# Designing a minibinder for a Lupinus EF-hand protein

How does a small helical protein cover aromatic and aliphatic side chains while also accommodating the charges beside them? This site on an EF-hand domain-containing protein from Lupinus poses that problem to a 66-residue minibinder. None of the binders here has been made or assayed; all structures and binding effects are predictions.

Target sequence: MAKFDSKALPSNLPMIEKKIREILRKADKNKDNCLSRDELKKAFKDFGSYWPDLRSYLAMKKADTNRDGHISGEDELDMLVDYILDCKSKHYKF

Starting binder: MIEEVIRFLEEKGFSPTVREIIRRELRSGGSAEKVKKVVKQNPNADDAALQMIADAGEDAARAQNQ

A model of the two together, with the target as the first chain:
């Protein structure tokens, strides 16, 4: 039943996800869950990306489902976090 | 890793000229906008190619700082 949900959580995922969301929260100064591409670029620098410009573009394209050029709302934020988790698993050391 | 990305791009039908531009940018840590522009102009481009280029760029930049 829990595994039937669209998102399954490994045992360590909540701590890593919390760190990601904290960095994103700091980038979202208004706390309205609205992140611009420039704010995403800065966040990816903080995550340790050497190519934050391309990463912010790909993250926006993946998560900006309403195509307004910003990450807004919990659904888009969840998709952004999932993308960053994938990047962390492959490349980042935080 | 760069060679693997270039091979992937060859399989996607990117021309040798486009592949050399991407190889040069990956090695230099250059303009991501130039790479995106070149890839997006190719009719065979997709998000998988951009993700592989981003992954290769991260690995290449990390190797340069050895």
């Amino acid at each position: 039943m829990a595994k039937f949900d669209s998102k399954a959580l490994p045992s360590n995922l909540p701590m890593i996800e919390k760190k990601i969301r904290e960095i994103l929260r700091k980038a979202d100064k208004n706390k309205d869950n609205c992140l611009s591409r420039d704010e995403l670029k800065k966040a990816f620098k903080d995550f340790g990306s050497y190519w934050p410009d391309l990463r912010s573009y790909l993250a926006m394209k993946k998560a900006d489902t309403n195509r307004d050029g910003h990450i807004s709302g919990e659904d888009e934020l969840d998709m952004l976090v999932d993308y960053i988790l994938d990047c962390k698993s492959k490349h980042y050391k935080f | 890793m760069i060679e693997e990305v270039i091979r992937f791009l060859e399989e996607k039908g990117f021309s040798p000229t486009v592949r050399e531009i991407i190889r040069r940018e990956l090695r230099s840590g250059g303009s991501a906008e130039k790479v995106k522009k070149v890839v997006k102009q190719n009719p065979n481009a997709d998000d998988a190619a951009l993700q592989m280029i981003a992954d290769a760029g991260e690995d290449a930049a990390r190797a340069q700082n050895q």

Each step makes replacements in the incumbent, the best binder so far, and they carry forward only if the variant displaces it.

## Helices 3 and 4 against the target

Step 1 makes L50Y and I53L, and the model predicts impaired binding. In binder helix 4, L50 rests against target L58, while I53 grazes target W51 and L54. The variant cannot be placed reliably. Tyrosine may be too bulky here, but either replacement could be responsible.

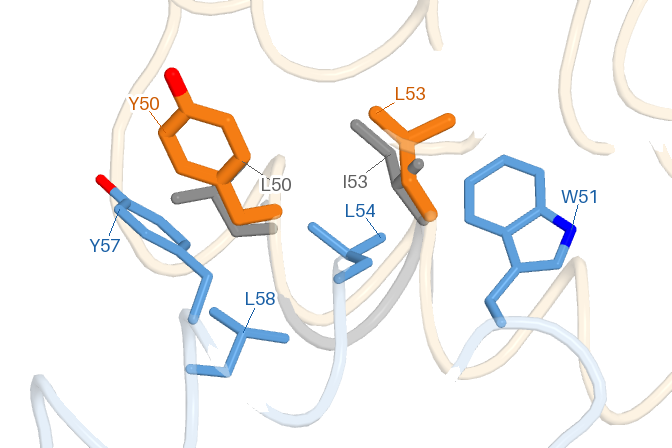
L50Y and I53L near target W51, L54, Y57 and L58, with old side chains gray, new ones orange and target residues blue. Each close-up shows one of several predicted models, with close polar atoms joined by dashes; a bond that most other predictions lack is treated as absent in the text.

When step 2 applies K36D and E58L, binding is expected to weaken. Binder K36 lies against target L54 and Y57, near the like charge of R37. Binder E58 forms a salt bridge with target R55 and hydrogen bonds to S49 and the Y50 backbone. Leucine can do neither, a plausible cost, although no dependable pose emerges and K36D may contribute.

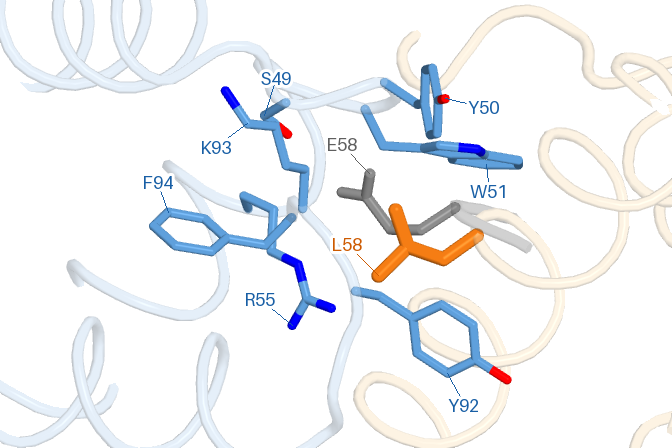
E58L near target S49, Y50 and R55.

With L50S alone, in step 3, the binder is predicted to bind less avidly than the incumbent. Its placement is uncertain, but small, polar serine probably cannot replace leucine's nonpolar contact with target L58.

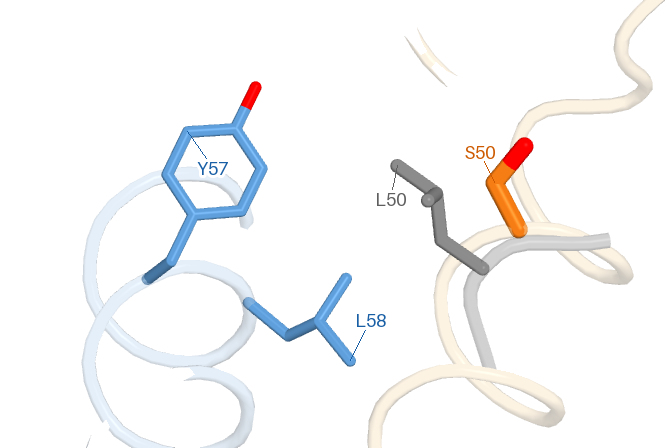
L50S laid onto the earlier pose, beside target Y57 and L58.

Step 4's variant, G30S with D55S, is modelled as a compromised binder. The binder's loop residue G30 skims target W51, while its D55 pairs with target R55 and hydrogen bonds to H91. Losing that carboxylate is a likely cost, though paired replacements and an unresolved pose leave the cause open.

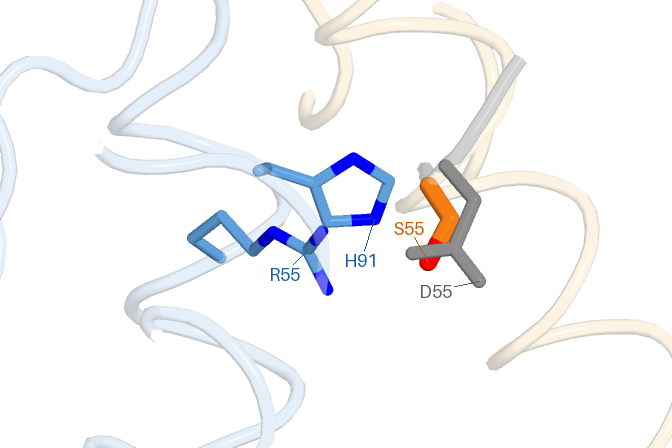
D55S laid onto the earlier pose, beside target R55 and H91.

Once step 5 introduces V35A and I53V, the predicted interaction weakens. Binder V35, in helix 3, leans on target W51, which binder I53 also brushes. Shortening both may leave the indole ring less covered, but there is no trustworthy pose to check.

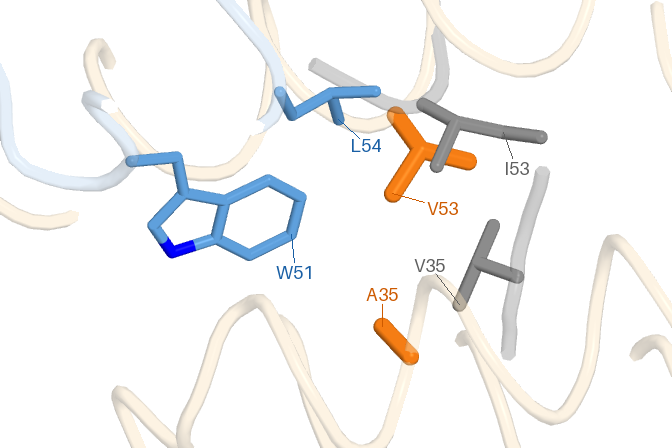
V35A and I53V near target W51 and L54.

For E58M, step 6, the model gives impaired binding and no settled pose. This time position 58 changes alone. Methionine offers length without charge, so the glutamate's bonds to target S49, Y50 and R55 probably matter more than its bulk. The starting design remains the incumbent.

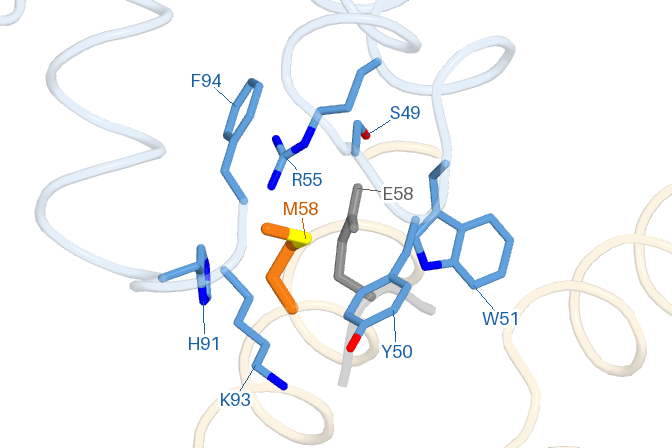
E58M near target S49, Y50 and R55.

## Target R55 and the binder's loops

When step 7 applies T17E and Q51E, binding is predicted to strengthen, and both carry forward. Binder Q51 touches target L58 and hydrogen bonds to Y83. Glutamate gives up the leucine contact, keeps the hydrogen bond and adds a salt bridge to target R55. Binder position 17 has no stable contact before or after, so the new bridge is the likelier explanation, though it is not tested alone.

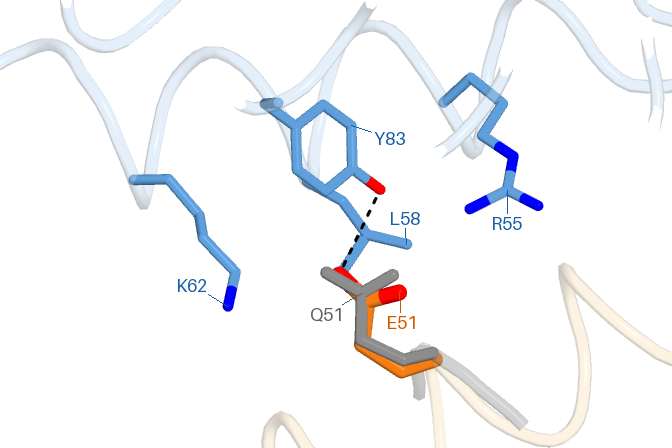
Q51E near target R55, L58 and Y83.

With F14Y and G29N, step 8, the binder is expected to bind about as avidly as the incumbent, which stays. Binder loop position 14 has no lasting contact with either side chain. At position 29, a backbone hydrogen bond to target Y50 gives way to a glancing contact with W51, apparently at little cost.

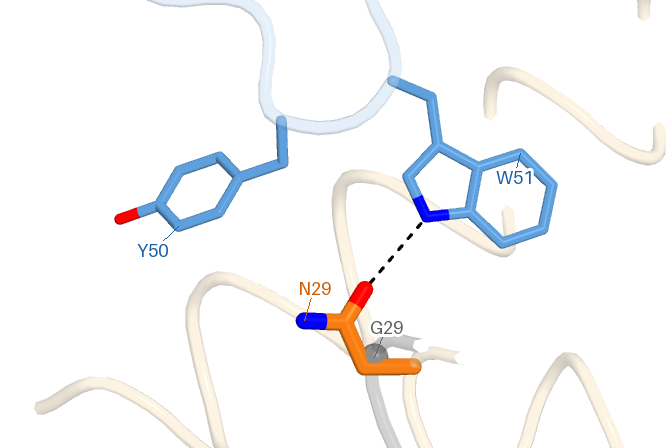
G29N near target Y50 and W51.

## The nonpolar patch at target L54, Y57 and L58

Variant L50V, step 9, is modelled as roughly equivalent to the incumbent and is not kept. Binder L50, which now rests on target Y57, becomes a valine touching L54 and L58, while other contacts come and go. Set beside serine, valine suggests that this position tolerates a smaller side chain if it stays nonpolar.

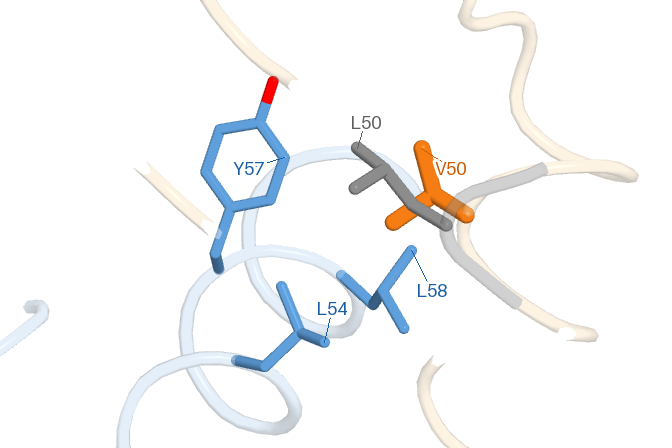
L50V near target L54, Y57 and L58.

Once step 10 introduces K36L with L50V, the computed interaction strengthens, and both are retained. Binder K36 touches target Y57 but sits near positively charged R37. Leucine removes that repulsion and contacts target D53, L54 and Y57, while binder V50 meets target L54, Y57 and L58. Because L50V alone is neutral, the gain points to K36L, by itself or in cooperation with valine.

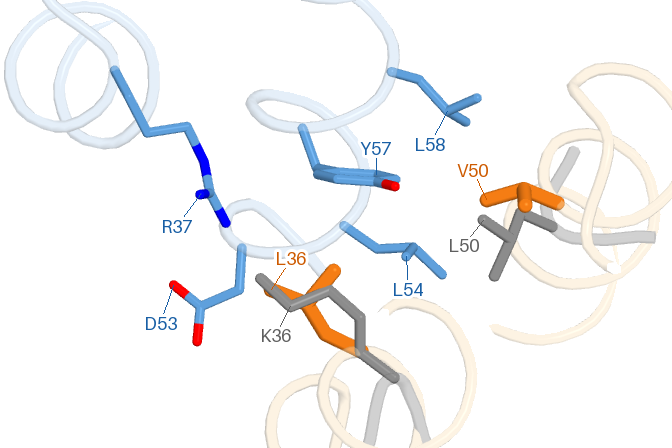
K36L and L50V near target R37, D53, L54, Y57 and L58.

## Target Y50, W51 and the surrounding charges

For E33Q with A61S, step 11, the model reports essentially unaltered binding, so neither is kept. Glutamine removes a binder charge near the similarly acidic target D53. Serine preserves alanine's contact with target Y50 and adds a hydrogen bond to W51. Both look helpful, so the contacts do not explain the absence of a gain.

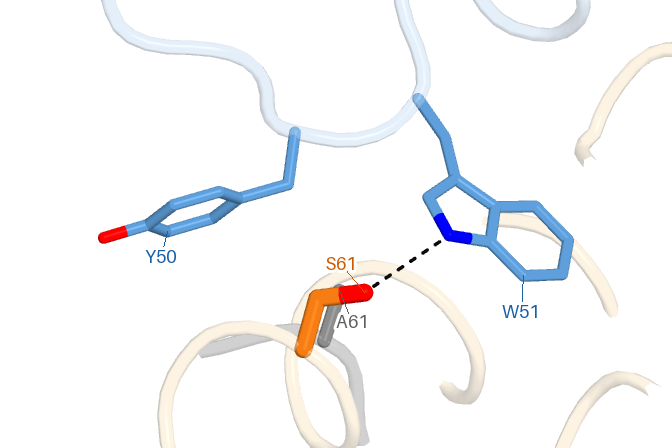
A61S near target Y50 and W51.

When step 12 applies K40I and A61Y, binding is expected to weaken. Isoleucine keeps lysine's contact with target Y57 and removes a like charge near R37; tyrosine, like alanine, touches target Y50. However, binder R62 and N65 lose Y50, and binder G30 loses its backbone hydrogen bond to target W51. The larger ring may crowd its neighbors, though K40I cannot be excluded.

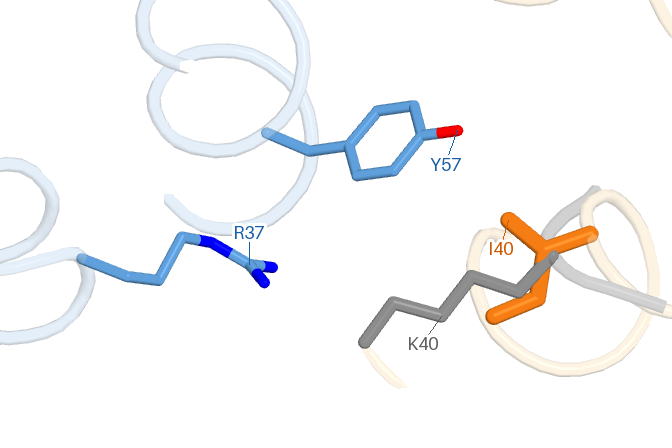
K40I near target R37 and Y57.

With D55S and E58F, step 13, the binder is predicted to bind far less avidly than the incumbent. Both binder acids pair with target R55. D55 also engages target K90 and H91, and E58 bonds to target S49, Y50 and Y92. No credible pose remains, consistent with dismantling a central polar network.

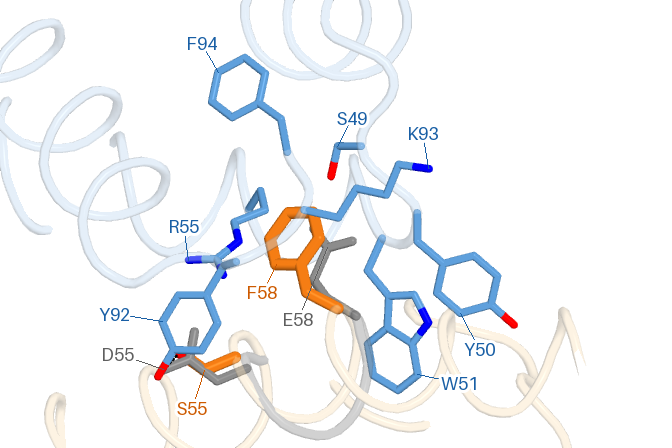
D55S and E58F near target S49, Y50, R55 and Y92.

Step 14's variant, L26E with G29D, is modelled as a poorer binder and is dropped. L26, in binder helix 2, covers target W51, whereas glutamate bonds to Y50 instead. Binder position 29 goes from grazing target W51 to grazing K41. Binder G30, A32 and V35 also lose W51, with A32 moving onto target D53 and L54. Uncovering the tryptophan plausibly explains the loss.

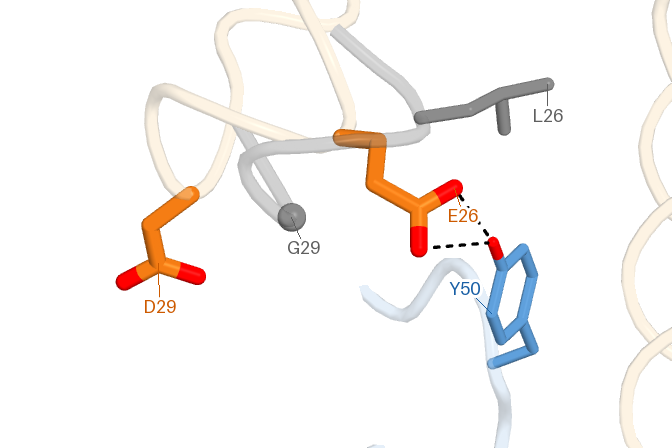
L26E and G29D near target Y50, with the old binder laid onto the new pose.

## Along binder helix 4

Once step 15 introduces M52K, the predicted interaction strengthens, giving a new incumbent. Neither side chain makes a steady target contact, so the effect seems indirect. In binder helix 2, E17 gains a salt bridge to target R37, and E17 and V18 reach target Y57, while binder G30 and A32 release target W51. The binder appears to resettle, for reasons the contacts do not reveal.

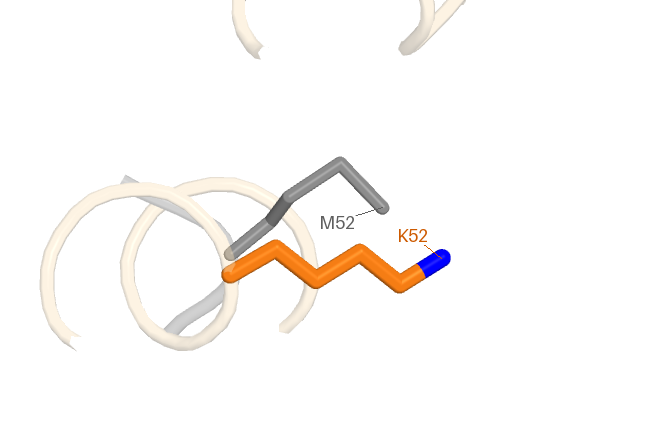
M52K, with no target residue close enough to be drawn.

For R62W, step 16, the model predicts improved binding, and the tryptophan stays. Binder R62 touches target Y50 and hydrogen bonds to H91; tryptophan lies against both. Its broad ring may suit these aromatic neighbors well enough to offset binder D55 losing target H91 and binder E58 losing the target Y50 backbone.

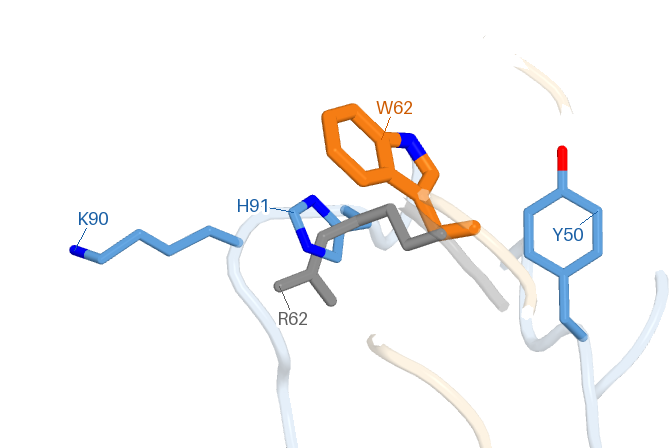
R62W near target Y50, K90 and H91.

When step 17 applies A54Y and D59N, binding is expected to weaken greatly, and neither is kept. Binder A54 sits against target L54, and binder D59 hydrogen bonds to target H91. The variant has no reliable placement. Tyrosine probably overfills the space alanine occupies, although losing the acid may also matter.

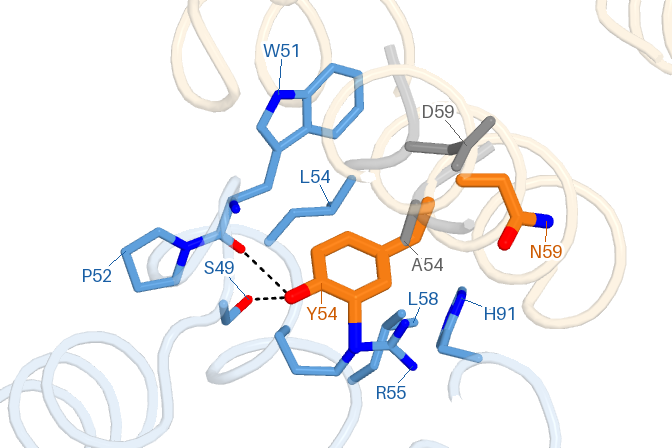
A54Y and D59N near target W51, L54, R55 and H91.

## The interface as a whole

The best design comes from step 16 and carries T17E, K36L, L50V, Q51E, M52K and R62W. Its interface is confidently modelled, and it is predicted to bind far better than the start.

Final binder: MIEEVIRFLEEKGFSPEVREIIRRELRSGGSAEKVLKVVKQNPNADDAAVEKIADAGEDAAWAQNQ

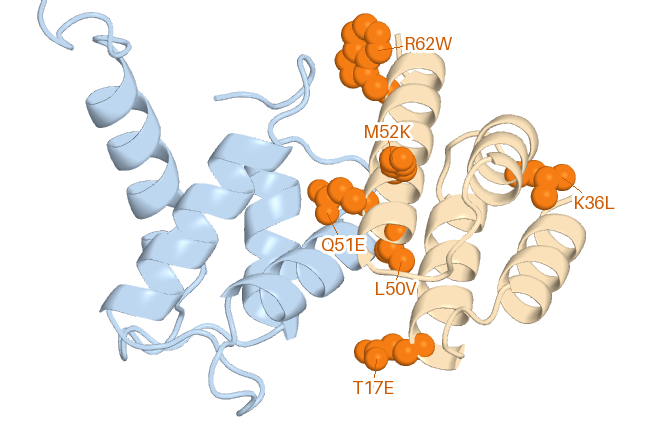
The final complex, with the target pale blue, the binder pale orange and side chains that differ from the start as orange spheres.

The predictions favor acids at binder positions 51, 55 and 58 around target R55, with position 58 the most directly tested. At the margins, binder E17 and D47 pair with target R37 and K61.

They also favor nonpolar cover: binder L26 and V35 over target W51, binder V18, I21 and I22 along target L54 and Y57, valine or leucine at binder position 50, and tryptophan at 62 against target Y50 and H91. Binder L36 and K52 belong to favorable steps, although neither is among the final contacts.

The predictions argue against removing the acid at binder position 58 or putting serine at 50. Less certainly, because these replacements come in pairs, they discourage losing the acid at 55, placing large rings at 50, 54 or 61, and shrinking or charging the side chains that cover target W51.